# Tuning an antibody Fv against a bacterial DUF1573 domain-containing protein

Target: MTQFSQAVVAWGNPDFKAAVKCDIEQLSVNELPLQQGLRNGSVALDDDIQAMILNVQESDTSIRVKAGIFYKSIIAGCSCADDPTPVDEVDEHCEVQININKASGEATITLLQD

Starting Fv: VH: EVQLVESGGGLVQPGGSLRLSCAASGFDIDFNLIHWVRQAPGKGLEWLGEIVSRFNYKDYADSVKGRFTISADTSKNTAYLQMNSLRAEDTAVYYCARDTPELPFDGLDYWGQGTLVTVSS VL: DIQMTQSPSSLSASVGDRVTITCRASQDISFALAWYQQKPGKAPKLLIYSASTLESGVPSRFSGSGSGTDFTLTISSLQPEDFATYYCQQSNDDTWTFGQGTKVEIK

The site is a stretch of strands including Met52, Leu54, Lys66 and Phe70, flanked by helical Lys17 and an acidic patch at Glu58 and Asp60. Antibody residues are marked HC (heavy chain) or LC (light chain) and numbered sequentially along each chain; unmarked residues are the target's. All structures and binding outcomes here are computed, with no lab measurement behind them.

## Step 1: HC Tyr57 to Ala, LC Phe31 to Ile, LC Tyr49 to Phe

HC Tyr57, in CDR-H2, rests against Leu54, Lys66 and Glu95. Neither LC Phe31 (CDR-L1) nor LC Tyr49 (framework) has a consistent contact.

Predicted binding is essentially unchanged, so the starting Fv remains the current lead. The alanine only grazes Glu95, but LC Ile31 meets Gly12 and Asn13, and HC Asp59 pairs with Lys66. Gains may offset losses.

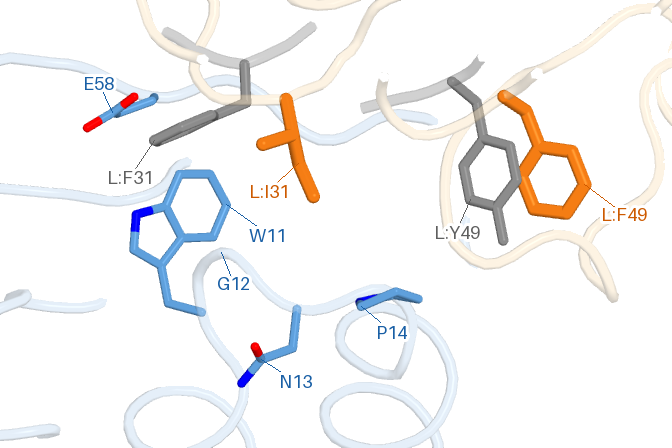
LC Phe31 to Ile and LC Tyr49 to Phe with Gly12 and Asn13; old side chains are gray, new ones orange and target residues blue. These views use one predicted model apiece and draw its polar contacts as dashes; only those that persist from model to model count as bonds in the text.

## Step 2: LC Phe31 to Tyr, LC Asp94 to Glu

LC Phe31 has no stable partner, while LC Asp94 in CDR-L3 forms a salt bridge with Lys66.

Predicted binding is reduced, and no reliable pose emerges. Glutamate keeps the charge, so its extra length may matter, though the tyrosine could equally be responsible.

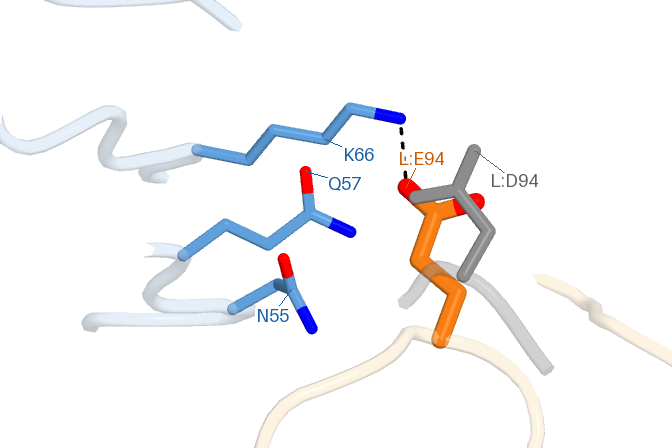
LC Asp94 to Glu with Asn55, Gln57 and Lys66.

## Step 3: HC Tyr57 to Lys, LC Ser30 to Arg

HC Tyr57 lies against Leu54, Lys66 and Glu95, and LC Ser30 in CDR-L1 touches Glu58.

The modelled interface deteriorates sharply, leaving the placement uncertain. Since alanine was tolerated at HC 57 in step 1, a positive charge beside Lys66 is a likelier culprit than the missing ring. The arginine may also contribute.

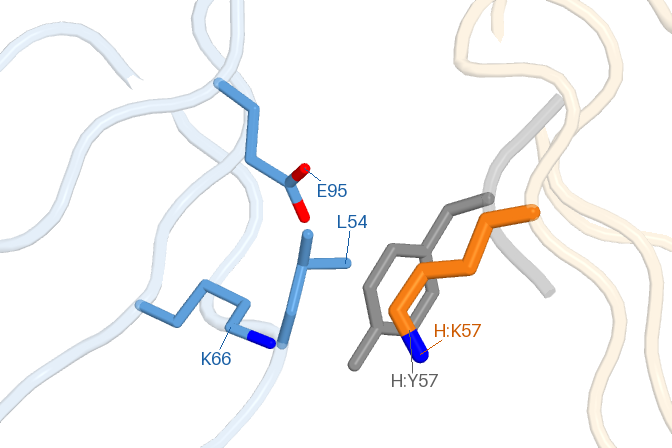
HC Tyr57 to Lys with Leu54, Lys66 and Glu95.

## Step 4: HC Pro101 to Gln, LC Glu55 to Gln

Neither HC Pro101 (CDR-H3) nor LC Glu55 (CDR-L2) touches the target consistently.

This pair is predicted to improve binding and becomes the current lead. HC Gln101 hydrogen-bonds to the backbone of Ile53, which proline's side chain cannot do, and its loop shifts so that HC Phe105 meets Gln57. LC Gln55 still has no steady partner, making the HC change the more plausible, though unproven, cause.

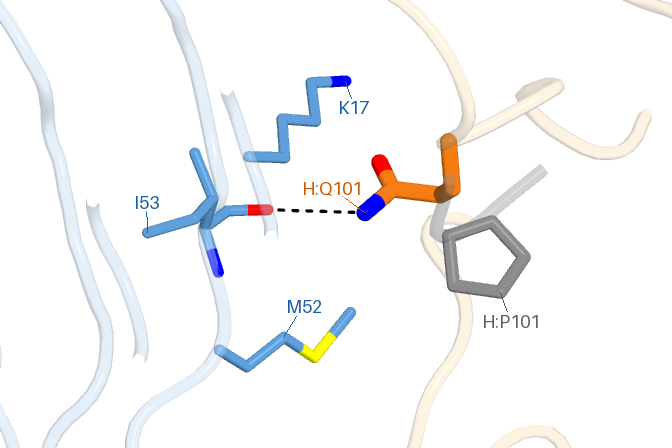
HC Pro101 to Gln with Lys17, Met52 and Ile53.

## Step 5: HC Tyr57 to Trp, LC Ser30 to Pro

In the current lead, HC Tyr57 contacts Leu54 and Lys66, and LC Ser30 hydrogen-bonds to Glu58.

Predicted binding is weaker. Tryptophan keeps both neighbours, but proline touches Glu58 without the hydrogen bond, and CDR-H3 loses its contacts with Pro14 and Trp11, and that of HC Pro104 with Phe16. Either change might have nudged the Fv out of position.

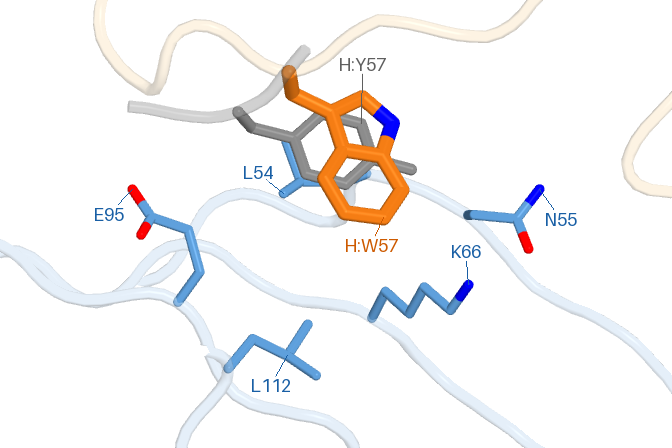
HC Tyr57 to Trp with Leu54, Lys66 and Glu95.

## Step 6: HC Phe55 to Gly, HC Leu103 to Pro, LC Asp93 to Ser

HC Phe55 in CDR-H2 covers Met52, Gly68, Ile69, Phe70 and His93. HC Leu103 in CDR-H3 touches Pro14 and hydrogen-bonds through its backbone to Lys17. LC Asp93 in CDR-L3 merely brushes Asn55 and Gln57.

The modelled interface improves, and all three changes are carried forward. The glycine and proline hardly reach the target, while LC Ser93 makes a backbone hydrogen bond to Asn55, HC Gln101 settles against Ile53 and HC Phe105 meets Lys17. With so much packing lost, the contacts do not fully explain the gain; the loops may simply seat better.

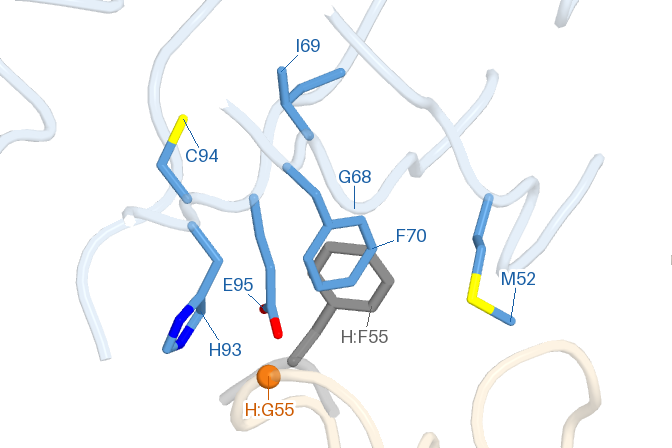
HC Phe55 to Gly with Met52, Gly68, Phe70 and His93.

## Step 7: HC Leu33 to Asn, LC Ser30 to Thr

HC Leu33 in CDR-H1 sits against Leu54. LC Ser30 touches Trp11 and hydrogen-bonds to Glu58.

Together these are predicted to impair binding severely, and the pose becomes unreliable. A polar amide is probably a poor partner for Leu54, although threonine's branching could also interfere.

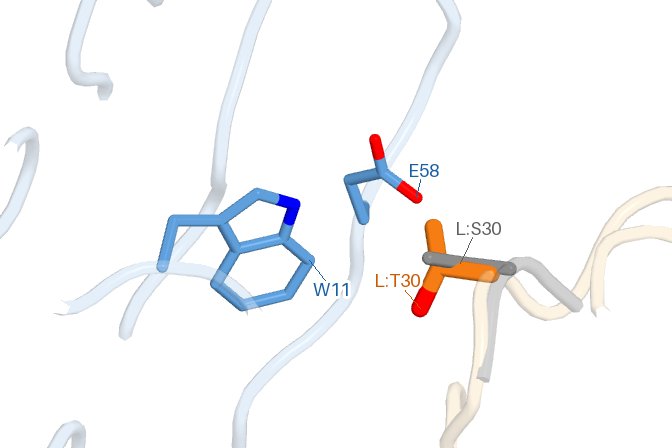
LC Ser30 to Thr with Trp11 and Glu58, overlaid on the earlier design's pose.

## Step 8: HC Leu33 to Val, LC Asp94 to Tyr

HC Leu33 contacts Leu54, while LC Asp94 now forms salt bridges with Arg64 and Lys66 and a hydrogen bond with Gln57.

Predicted binding is much weaker, with no dependable pose. Valine may be too short to reach Leu54, and tyrosine has no charge to offer the basic pair.

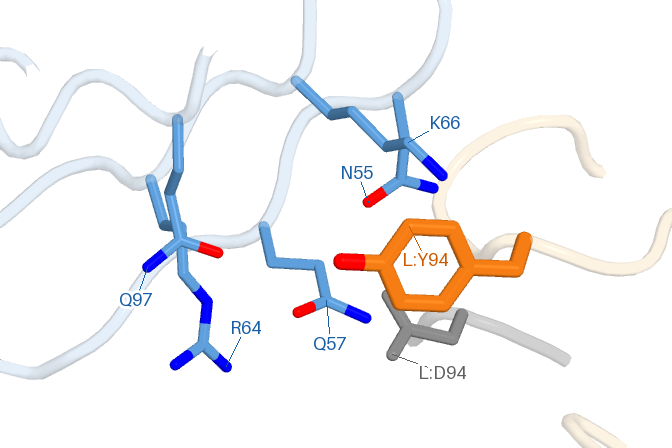
LC Asp94 to Tyr with Gln57, Arg64 and Lys66.

## Step 9: HC Asp106 to Trp, LC Asn92 to Leu

HC Asp106 in CDR-H3 pairs with Lys17. LC Asn92 in CDR-L3 lies against Gln57 and hydrogen-bonds to the backbone of Glu58.

Predicted binding is greatly reduced. Both new side chains reach Val56, and the tryptophan also touches Lys17, but the original polar bonds vanish, along with LC Asp94's salt bridge to Arg64. Hydrophobic contact seems a poor substitute here.

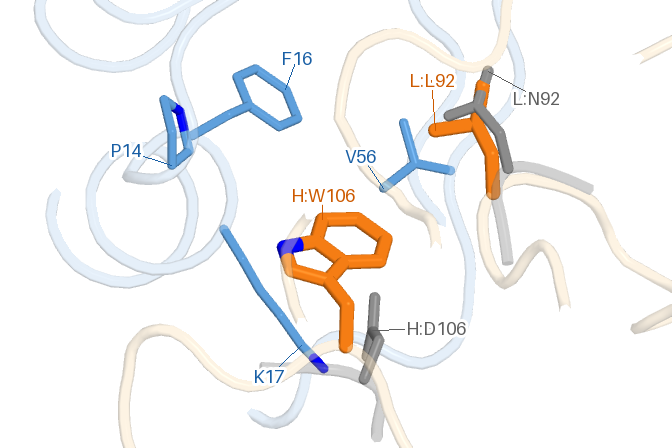
LC Asn92 to Leu and HC Asp106 to Trp with Lys17 and Val56, the old binder overlaid on the new pose.

## Step 10: HC Phe31 to Ile, HC Arg54 to Lys

HC Phe31 in CDR-H1 just grazes Met52. HC Arg54 in CDR-H2 hydrogen-bonds to Gln50 and lies against Phe70.

The pair is predicted to diminish binding substantially. Isoleucine finds no lasting contact, and lysine scarcely reaches Gln50 or Phe70. Charge is conserved, so arginine's flat, hydrogen-bonding guanidinium group may be what counts.

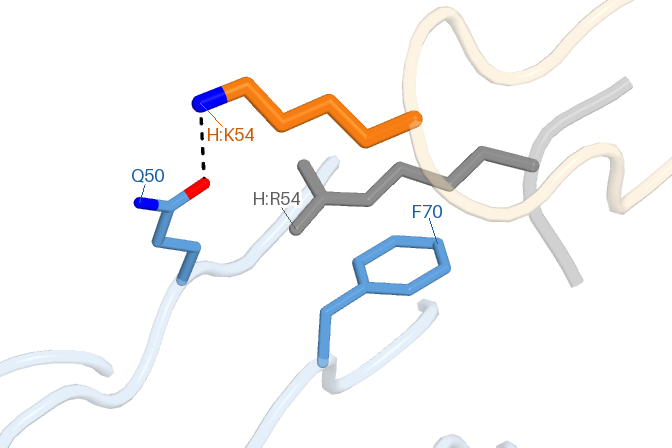
HC Arg54 to Lys with Gln50 and Phe70.

## Step 11: HC Phe31 to Tyr, HC Asp106 to Leu

HC Phe31 lightly touches Met52, and HC Asp106 holds its salt bridge to Lys17.

The modelled interface deteriorates. The tyrosine reaches Phe70, but HC Arg54 loses its bond to Gln50, and the leucine only brushes Leu54. As in step 9, giving up the Lys17 salt bridge is a likely cost.

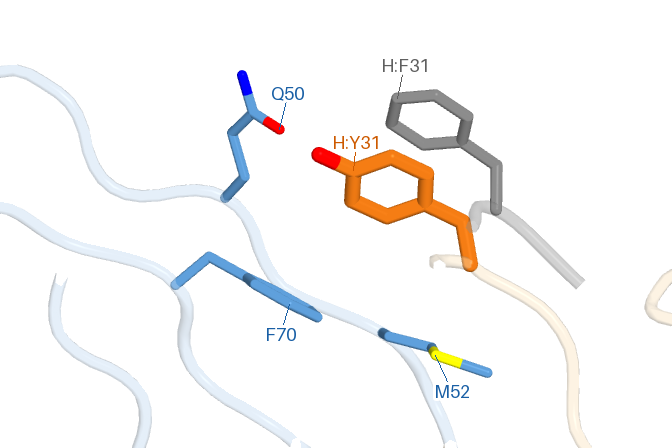
HC Phe31 to Tyr with Gln50, Met52 and Phe70.

## Step 12: HC Asp99 to Glu, LC Ser30 to Tyr

HC Asp99 in CDR-H3 also pairs with Lys17. LC Ser30 touches Trp11 and hydrogen-bonds to Glu58.

These changes are predicted to boost binding, and both join the current lead. HC Glu99 keeps the salt bridge. LC Tyr30 lies along Glu58 and Ser59 and hydrogen-bonds to Asp60, including its backbone, while LC Asp28 no longer sits near the like charge of Glu58. A long, neutral hydrogen-bond donor plausibly suits this acidic patch, though the glutamate may share the credit.

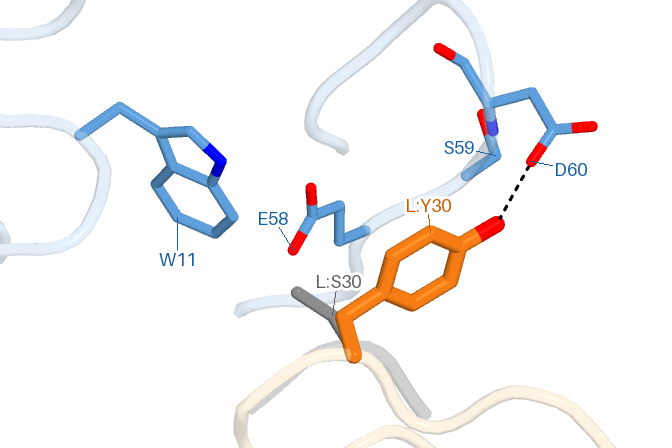
LC Ser30 to Tyr with Glu58, Ser59 and Asp60.

## Step 13: HC Tyr57 to Arg, LC Tyr30 to Glu, LC Asn92 to Ser

HC Tyr57 now contacts Leu54 and Glu95 and hydrogen-bonds to His93 and the backbone of Cys94 and Glu95. LC Tyr30 spans Glu58 to Asp60, and LC Asn92 engages Gln57 and the Glu58 backbone.

Predicted binding is far weaker, and the pose is unresolved. Arginine near Lys66 and glutamate near Asp60 could both be repelled, while serine may fall short of the backbone.

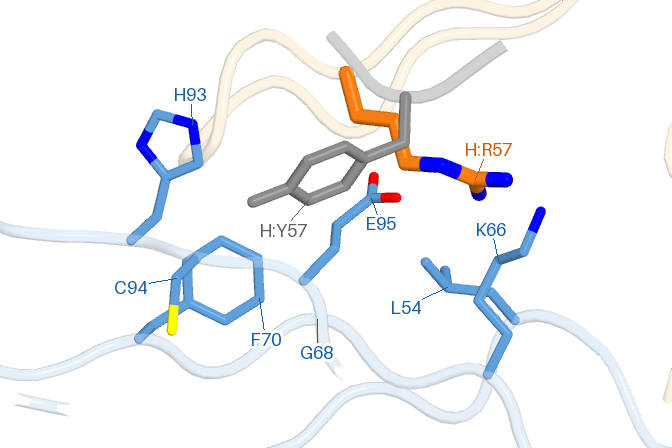
HC Tyr57 to Arg with Leu54, Lys66, His93 and Glu95.

## Step 14: HC Gln101 to Glu, HC Asp106 to Gly

HC Gln101 rests on Met52 and Ile53 and hydrogen-bonds to the latter's backbone. HC Asp106 pairs with Lys17.

The modelled interface deteriorates badly, with no trustworthy pose. Glutamate lacks the amide's hydrogen-bond donor and brings charge to a hydrophobic spot, while glycine removes a salt bridge. Either could explain the result.

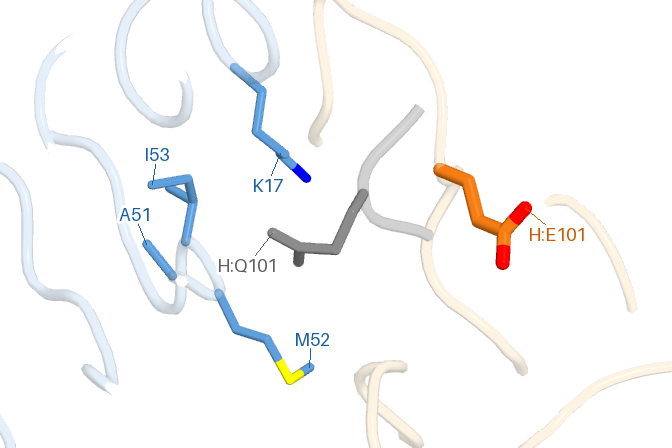
HC Gln101 to Glu with Met52 and Ile53, overlaid on the earlier design's pose.

## What the target wants

The best design comes from step 12 and also carries the changes from steps 4 and 6. Its predicted binding is far stronger than the starting Fv's, with moderate confidence in the modelled interface.

Final Fv: VH: EVQLVESGGGLVQPGGSLRLSCAASGFDIDFNLIHWVRQAPGKGLEWLGEIVSRGNYKDYADSVKGRFTISADTSKNTAYLQMNSLRAEDTAVYYCARETQEPPFDGLDYWGQGTLVTVSS VL: DIQMTQSPSSLSASVGDRVTITCRASQDIYFALAWYQQKPGKAPKLLIYSASTLQSGVPSRFSGSGSGTDFTLTISSLQPEDFATYYCQQSNSDTWTFGQGTKVEIK

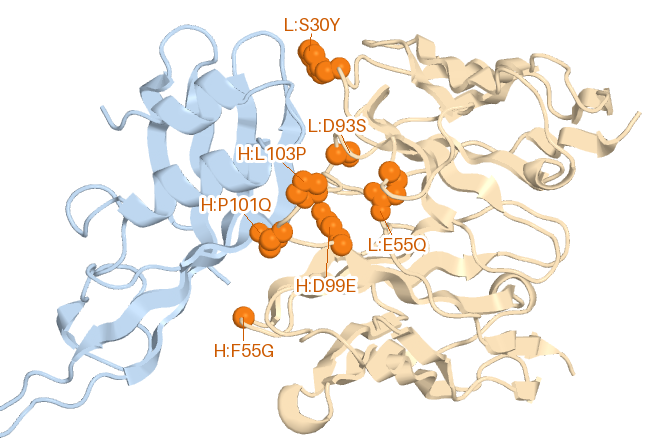
The final complex, with the target pale blue, the binder pale orange and side chains that differ from the start as orange spheres.

Every step combined changes, so individual preferences are inferences. The predictions favor hydrophobic cover for Met52 and Leu54 from HC Leu33 and HC Val52, and for Phe16 and Val56 from HC Phe105. They favor acids facing the basic residues: HC Glu99 and HC Asp106 at Lys17, and LC Asp94 at Arg64 and Lys66.

Exposed target backbone appears to suit neutral hydrogen-bonding side chains: amides at HC 101 and LC 92, and tyrosines at HC 57 and LC 30. Arginine at HC 54 serves Gln50 and Phe70, whereas a large ring at HC 55 seems dispensable.

The predictions argue against positive charge at HC 57, acids at HC 101 or LC 30, shorter or polar residues at HC 33, and trading salt bridges for hydrophobic bulk.